The target was a bacterial HEPN domain-containing protein.

Target sequence: MTSAYDRWSEQAHYDLKTAQAMMESGRYLYVLFCCQQSVEKMLKALIAQRTQEFPPRLHNLIRLADAAGIKLEEDMADFLRELSAYYIQTRYPEEIADLSSQVKDRAAQEILTKTEGVILWLSSMK

Starting nanobody, numbered sequentially along the chain: QVQLVESGGGLVQPGRSLRLSCAASGYTFSNKYLAWYRQAPGKQRELVASISGDGKANYADSVKGRFTISRDNGKNTVYLQMNSLKPEDTAVYYCNVVFKNYWGQGTQVTVSS

In silico complex, binder last:
């Protein structure tokens, strides 16, 4: 029987692989979205494991880290705030146009690299 | 101006060890999240190991038990001890300040008989 942690973690890694595929395809807005989703689901995996409760229906990564009982270093917290903002920005057409003009190959790659580091860190906290 | 300089790479036979170093100038490593990445020819760069500001180390599954990341804040240097090297460890190794996205130029590690 697959644990709640395993189900959330598998989906988180699926989203990370999707972000990598979107990076290769030049779909940089989807890189941002999938990176945020990957971290969100990894945090939800930890919440389910640590609290034995269904994770909150939230997209704010700082609030999810708090719910998981995870202390964030300042630089990681800054990054999670940035990712949380990208989730919001990618939901509204007028925000998408602005974000698309600012997020290119290099910026998307940097976000993907940081996300890979976050996922590795969160996975080690199982 | 921030510079990260990797060293310690080379050609070694399978089963041998290497110790990589990465020294920073213009940036202080203390309390920073540091990582080693590697990139083999024709492959994407992959995370190998990371170390948090408080000293917690994390490793990719492919290197667990063989590689050890450490830091010496007095020398402003991060290390990667690589034991039991395999041909699949052949790559250019980069050190990185994760959340500042600072990268070195890389050091080549080649493992072949």

All structures and binding effects described here were computed rather than measured.

## Trial 1: positions 58 and 99

The nanobody received two swaps, N to A at position 58 in CDR2 and F to L at position 99 in CDR3. N58 had rested against target L120, and F99 against target M76, K114 and V118. The pair scored about level with the starting design, which remained the current lead.

A58 still touched L120. L99 kept M76 and K114 and reached target D75 and F79, but lost V118, while nanobody Q44 gained a hydrogen bond to the backbone of target Q20. The tie could have meant two harmless swaps or two opposing effects.

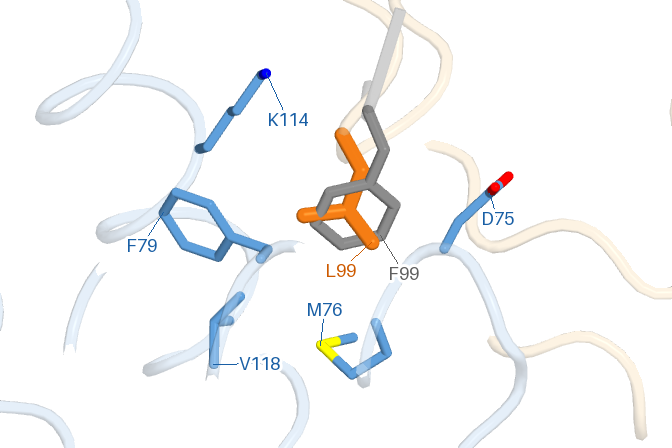
F to L at position 99 near target D75, M76, F79, K114 and V118, with the old side chain gray, the new one orange and target residues blue. These views use one predicted model apiece and draw its polar contacts as dashes; the text goes by what most predictions agree on, which may be fewer bonds.

## Trial 2: position 29

The swap was F to L at position 29, a CDR1 residue with no steady target contact. Predicted binding hardly moved, and F29 stayed.

The leucine did not engage the target either. Elsewhere, nanobody R45 gained a salt bridge to target E116 and nanobody Y37 lost its packing on target T113, with no evident net benefit.

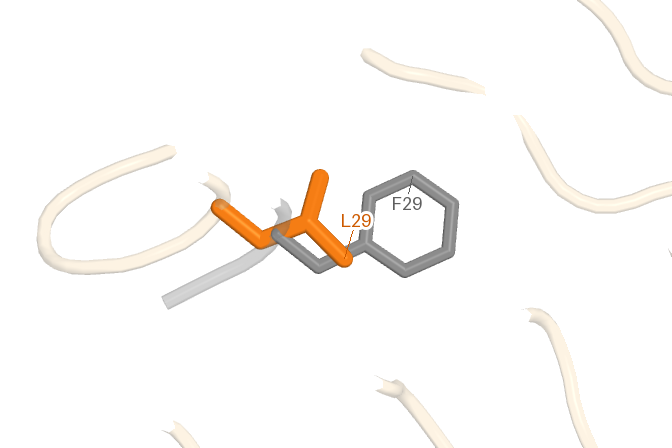
F to L at position 29, with no target residue close enough to draw.

## Trial 3: positions 53 and 56

This trial combined G to S at position 53 with K to L at position 56. Neither CDR2 residue had been in steady contact with the target. The variant came out behind in the prediction and was dropped.

It could not be placed on the target with confidence. Losing glycine's flexibility or putting a greasy leucine in place of lysine might have hurt, but the two could not be separated.

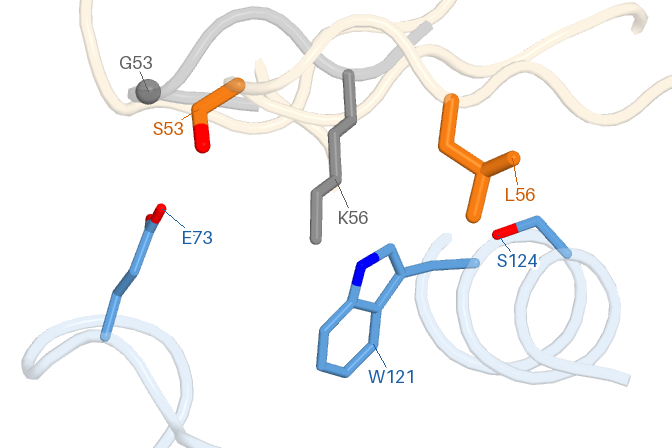
G to S at position 53 and K to L at position 56, with target E73, W121 and S124.

## Trial 4: positions 33 and 52

The swaps were Y to F at position 33 in CDR1 and S to A at position 52 in CDR2. Y33 had packed against target W121, which S52 only grazed. Together they were predicted to boost binding, and the variant became the current lead.

F33 kept W121 and added target M76 and G117, while A52 remained marginal. Nanobody L47 and V98 also picked up target E116 and K114, respectively. Each swap removed a hydroxyl, which plausibly suited this nonpolar patch, though neither could be credited alone.

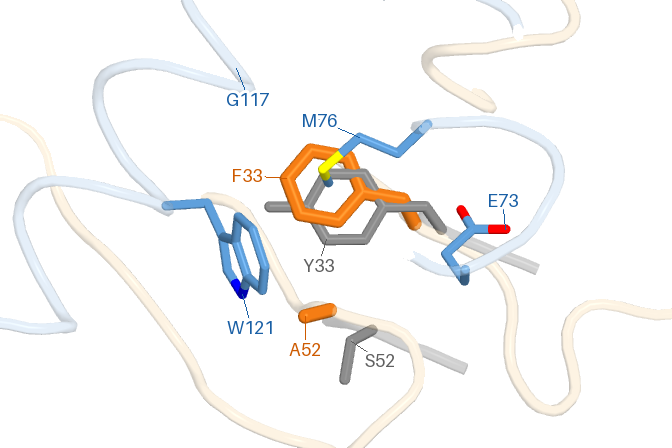
Y to F at position 33 and S to A at position 52, with target E73, M76, G117 and W121.

## Trial 5: position 101

Next came N to G at position 101 in CDR3, where the asparagine had leaned on target E110 and hydrogen bonded to it. The variant scored above the current lead and replaced it.

G101 had no steady target contact, so the contacts did not explain the gain. Glycine may have let the loop settle more comfortably, and a hydrogen bond that competes with water is often worth little.

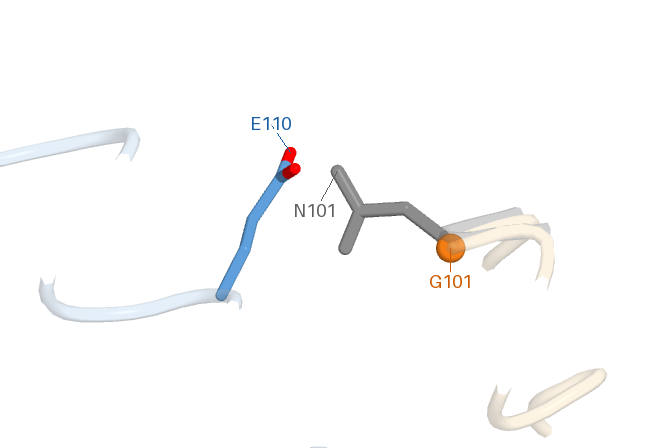
N to G at position 101, beside target E110.

## Trial 6: position 57

In CDR2, the swap was A to P at position 57, where the alanine had no steady hold on the target. The prediction was essentially unchanged, so the current lead stood.

Proline also stayed clear of the target. Nanobody A52 and K100 lost their packing on target W121 and D75, respectively, apparently at little cost.

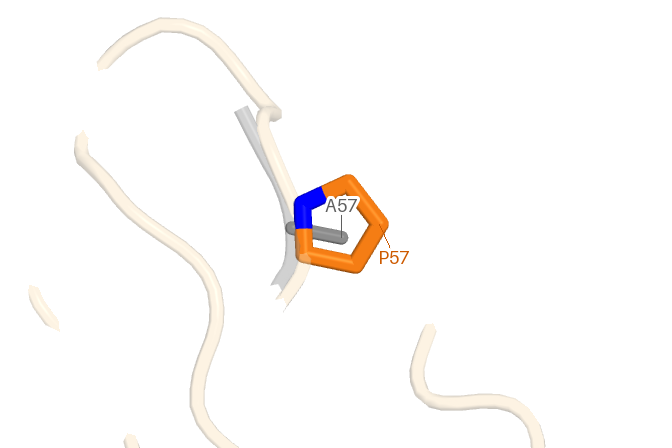
A to P at position 57, with no target residue near enough to show.

## Trial 7: position 33

This swap was F to N at position 33, whose ring had sat against target M76, G117 and W121. It was predicted to diminish binding sharply and was rejected.

No reliable bound arrangement emerged. A small polar amide probably could not replace a broad ring against methionine, tryptophan and the bare helix surface at a glycine.

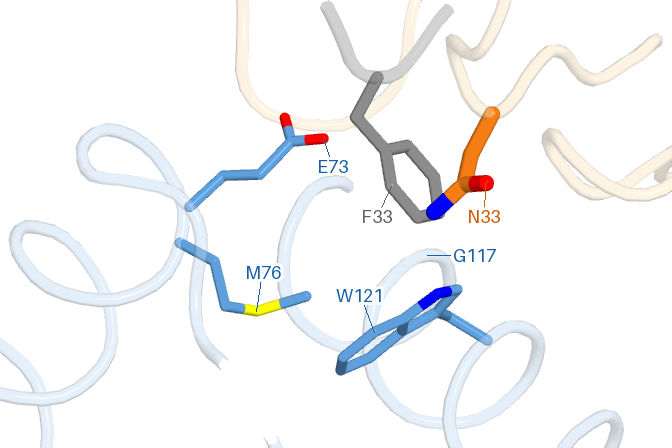
F to N at position 33, with target E73, M76, G117 and W121.

## Trial 8: position 99

The swap was F to Y at position 99. In the current lead, F99 nestled among target D75, M76, F79, K114 and V118. Tyrosine scored far below it, and F99 stayed.

The modelled placement was too uncertain to give contacts. Tyrosine adds only a hydroxyl, so this largely nonpolar site may have lacked either room or a hydrogen bonding partner for it.

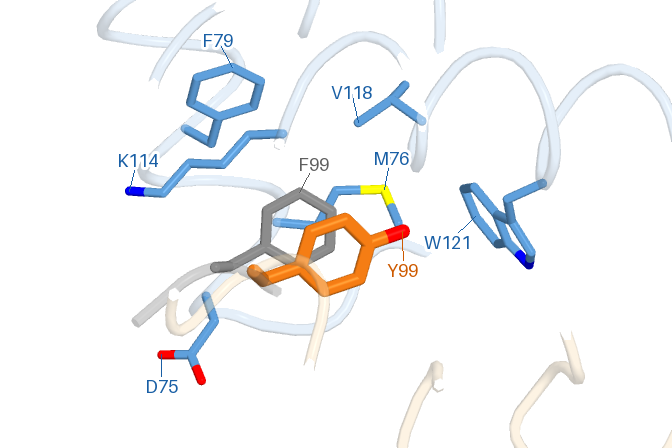
F to Y at position 99, with target D75, M76, F79, K114, V118 and W121.

## Trial 9: position 99

F to L at position 99 was now tried alone, replacing the ring that touched target D75, M76, F79, K114 and V118. It came out far behind in the prediction and was discarded.

L99 held only M76. Nanobody R45 gained a hydrogen bond to target T113, and nanobody A52 lost target W121. Leucine was probably too small to fill the site as well as phenylalanine. The tie in trial 1 had come with a different background and a second swap, either of which could have masked a cost.

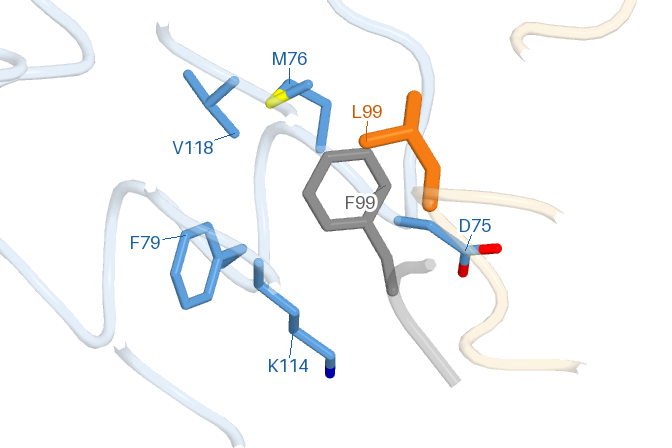
F to L at position 99, with target D75, M76, F79, K114 and V118.

## Trial 10: position 58

The other swap from trial 1, N to A at position 58, was also tried alone. N58 had packed on target L120 and hydrogen bonded to target S124. Alanine was predicted to boost binding greatly, and this design became the current lead.

A58 kept L120 without the hydrogen bond, and nanobody A52 and K100 lost packing on target W121 and D75. A methyl group likely suited the leucine better than an amide, which is costly to strip of water. Such a gain might have offset L99 in trial 1.

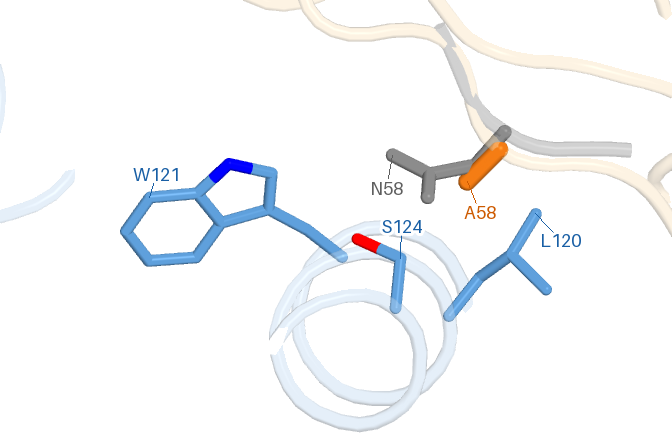
N to A at position 58, with target L120, W121 and S124.

## Trial 11: position 56

The swap was K to H at position 56 in CDR2. By this point, the lysine lay against target S124 and M125. Histidine came out ahead in the prediction and was carried forward.

H56 hydrogen bonded to S124, and nanobody F33 extended its packing to target E73. A compact, mostly neutral ring may have met the serine more precisely than a long, flexible lysine.

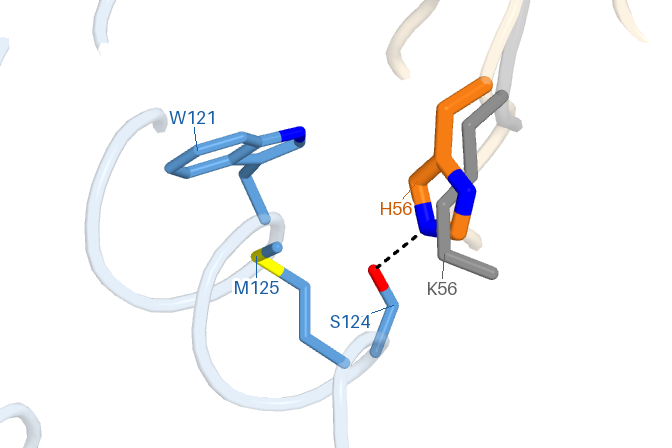
K to H at position 56, with target W121, S124 and M125.

## Trial 12: position 53

This trial made the swap G to Y at position 53 in CDR2, where the glycine backbone now hydrogen bonded to E73 in a target loop. The variant scored below the current lead, so glycine remained.

Y53 hydrogen bonded to the backbone of target K71 and E73 and packed on target L72, E73, M76 and W121. Nanobody A52 and H56 gained packing too, although F33 lost target E73. The richer contacts did not explain the drop. Perhaps the loop needed glycine's backbone freedom, which would also fit trial 3.

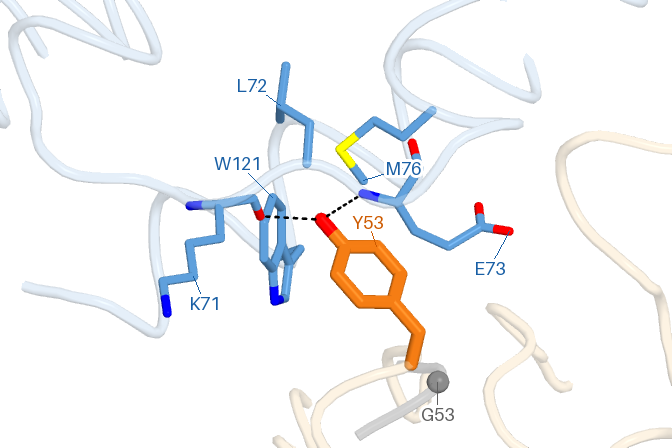
G to Y at position 53, with target K71, L72, E73, M76 and W121.

## Trial 13: position 100

In CDR3, the swap was K to P at position 100, whose lysine had formed a salt bridge with target D75. The change was predicted to diminish binding and was not kept.

P100 merely brushed target K114. Nanobody F99 lost target V118, and F33 lost target E73. Proline removed the charge pairing and may also have bent the backbone enough to unseat the neighboring F99.

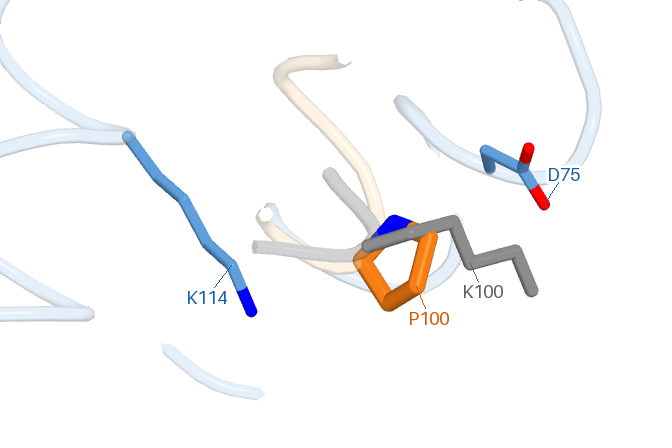
K to P at position 100, with target D75 and K114.

## Trial 14: position 33

The swap was F to K at position 33, where the ring had covered target E73, M76, G117 and W121. The prediction put lysine far behind, leaving the current lead in place.

K33 retained only W121 and formed no salt bridge with E73. Nanobody K32 gained one with target D75, but nanobody G53 lost its bond to E73 and V98 lost target K114. As with asparagine, a polar side chain seemed a poor substitute for the ring.

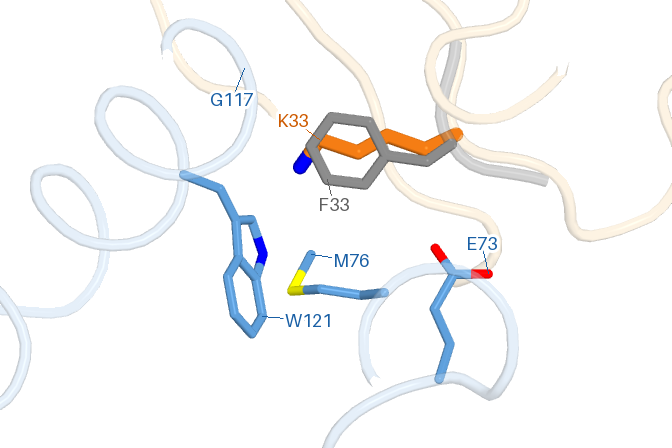
F to K at position 33, with target E73, M76, G117 and W121.

## Trial 15: position 59

Next was Y to F at position 59, a CDR2 residue that only skimmed target L120. The two versions scored about the same, and Y59 stayed.

F59 touched L120 just as lightly. At this edge of the interface, the hydroxyl appeared to matter little.

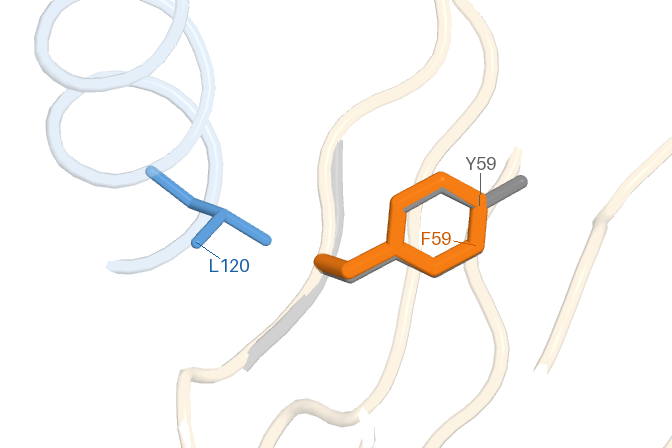
Y to F at position 59, near target L120.

## Trial 16: positions 56 and 58

The swaps were H to M at position 56 and A to N at position 58. H56 had hydrogen bonded to target S124, and A58 had rested on target L120. The pair scored far below the current lead and was dropped.

M56 made only glancing contact with S124, while N58 still packed on L120. Nanobody F33 and G53 both lost target E73, though W103 gained a hydrogen bond to target E110. Restoring asparagine undid the swap from trial 10 and likely contributed, but methionine's share was unknown.

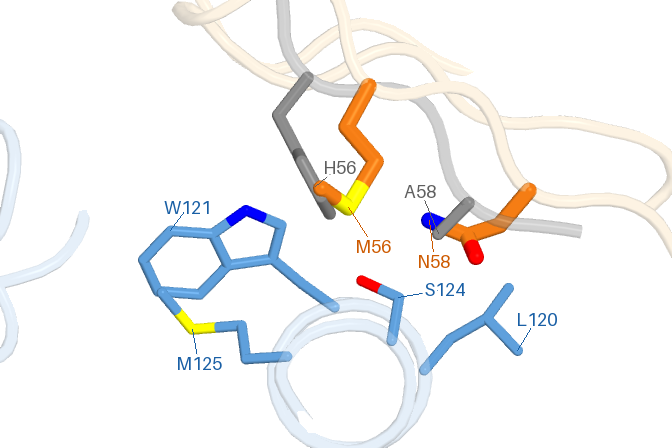
H to M at position 56 and A to N at position 58, with target L120, W121, S124 and M125.

## Trial 17: positions 50 and 99

This trial paired S to G at position 50 in CDR2 with F to Y at position 99. S50 had grazed target L120, and F99 had packed among target D75, M76, F79, K114 and V118. The combination was predicted to diminish binding heavily and was set aside.

G50 remained marginal, Y99 kept the same neighbors, and nanobody F33 lost target E73. The contacts explained little. Trial 8 made the tyrosine hydroxyl a likely suspect, although G50 was never tested alone.

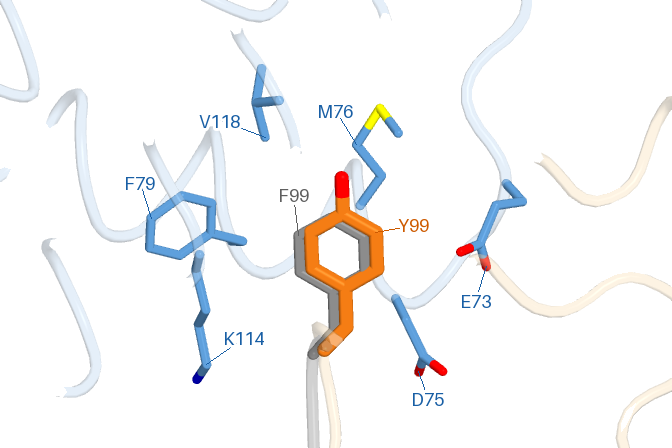
F to Y at position 99, with target E73, D75, M76, F79, K114 and V118.

## Trial 18: position 29

F to L at position 29 was repeated on the current lead, where F29 still had no steady target contact. Predicted binding showed no real change, and the swap was not adopted.

L29 also stayed off the target, probably explaining why either hydrophobic residue served.

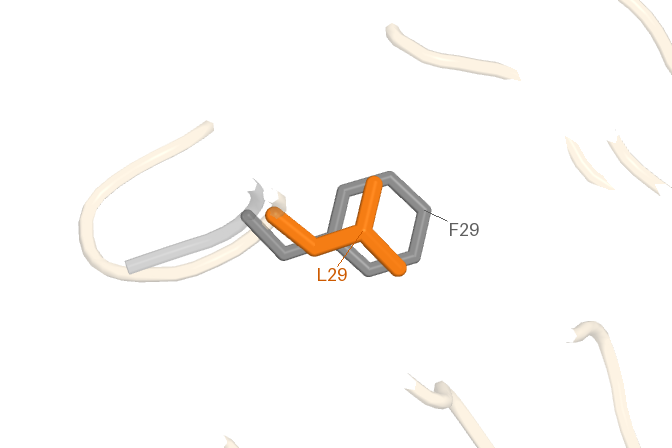
F to L at position 29, with no target residue within drawing range.

## The overall best design

The best design came from trial 11. It carried Y to F at position 33, S to A at position 52, K to H at position 56, N to A at position 58 and N to G at position 101. It scored far above the start, with a confidently predicted interface.

Final sequence: QVQLVESGGGLVQPGRSLRLSCAASGYTFSNKFLAWYRQAPGKQRELVASIAGDGHAAYADSVKGRFTISRDNGKNTVYLQMNSLKPEDTAVYYCNVVFKGYWGQGTQVTVSS

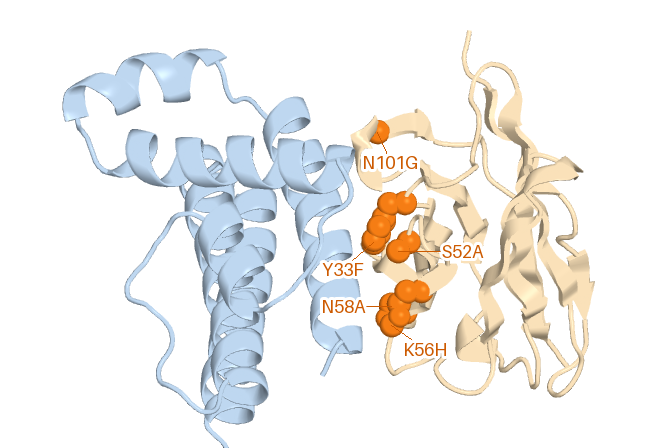
The final complex, with the target pale blue, the nanobody pale orange and side chains that differ from the start as orange spheres.

## What this target wants from a binder

The predictions favored phenylalanines on a largely nonpolar helical surface, with nanobody F33 against target M76, G117 and W121, and F99 among target D75, M76, F79, K114 and V118. They also favored a small nonpolar alanine at position 58, against target L120.

Around that core, the preferred residues were H56 bonding to target S124, G53 with its backbone bonded to target E73, K100 pairing with target D75, and glycine at position 101. Nanobody Y37 and W103 on target T113, L47 on target E116 and L120, and V98 on target K114 completed the interface, but were never varied.

The predictions argued against asparagine or lysine at position 33, tyrosine or leucine at 99, asparagine at 58, tyrosine at 53 and proline at 100, while the swaps at 29, 57 and 59 made little difference. Overall, they favored a close nonpolar fit over simply adding contacts or hydrogen bonds.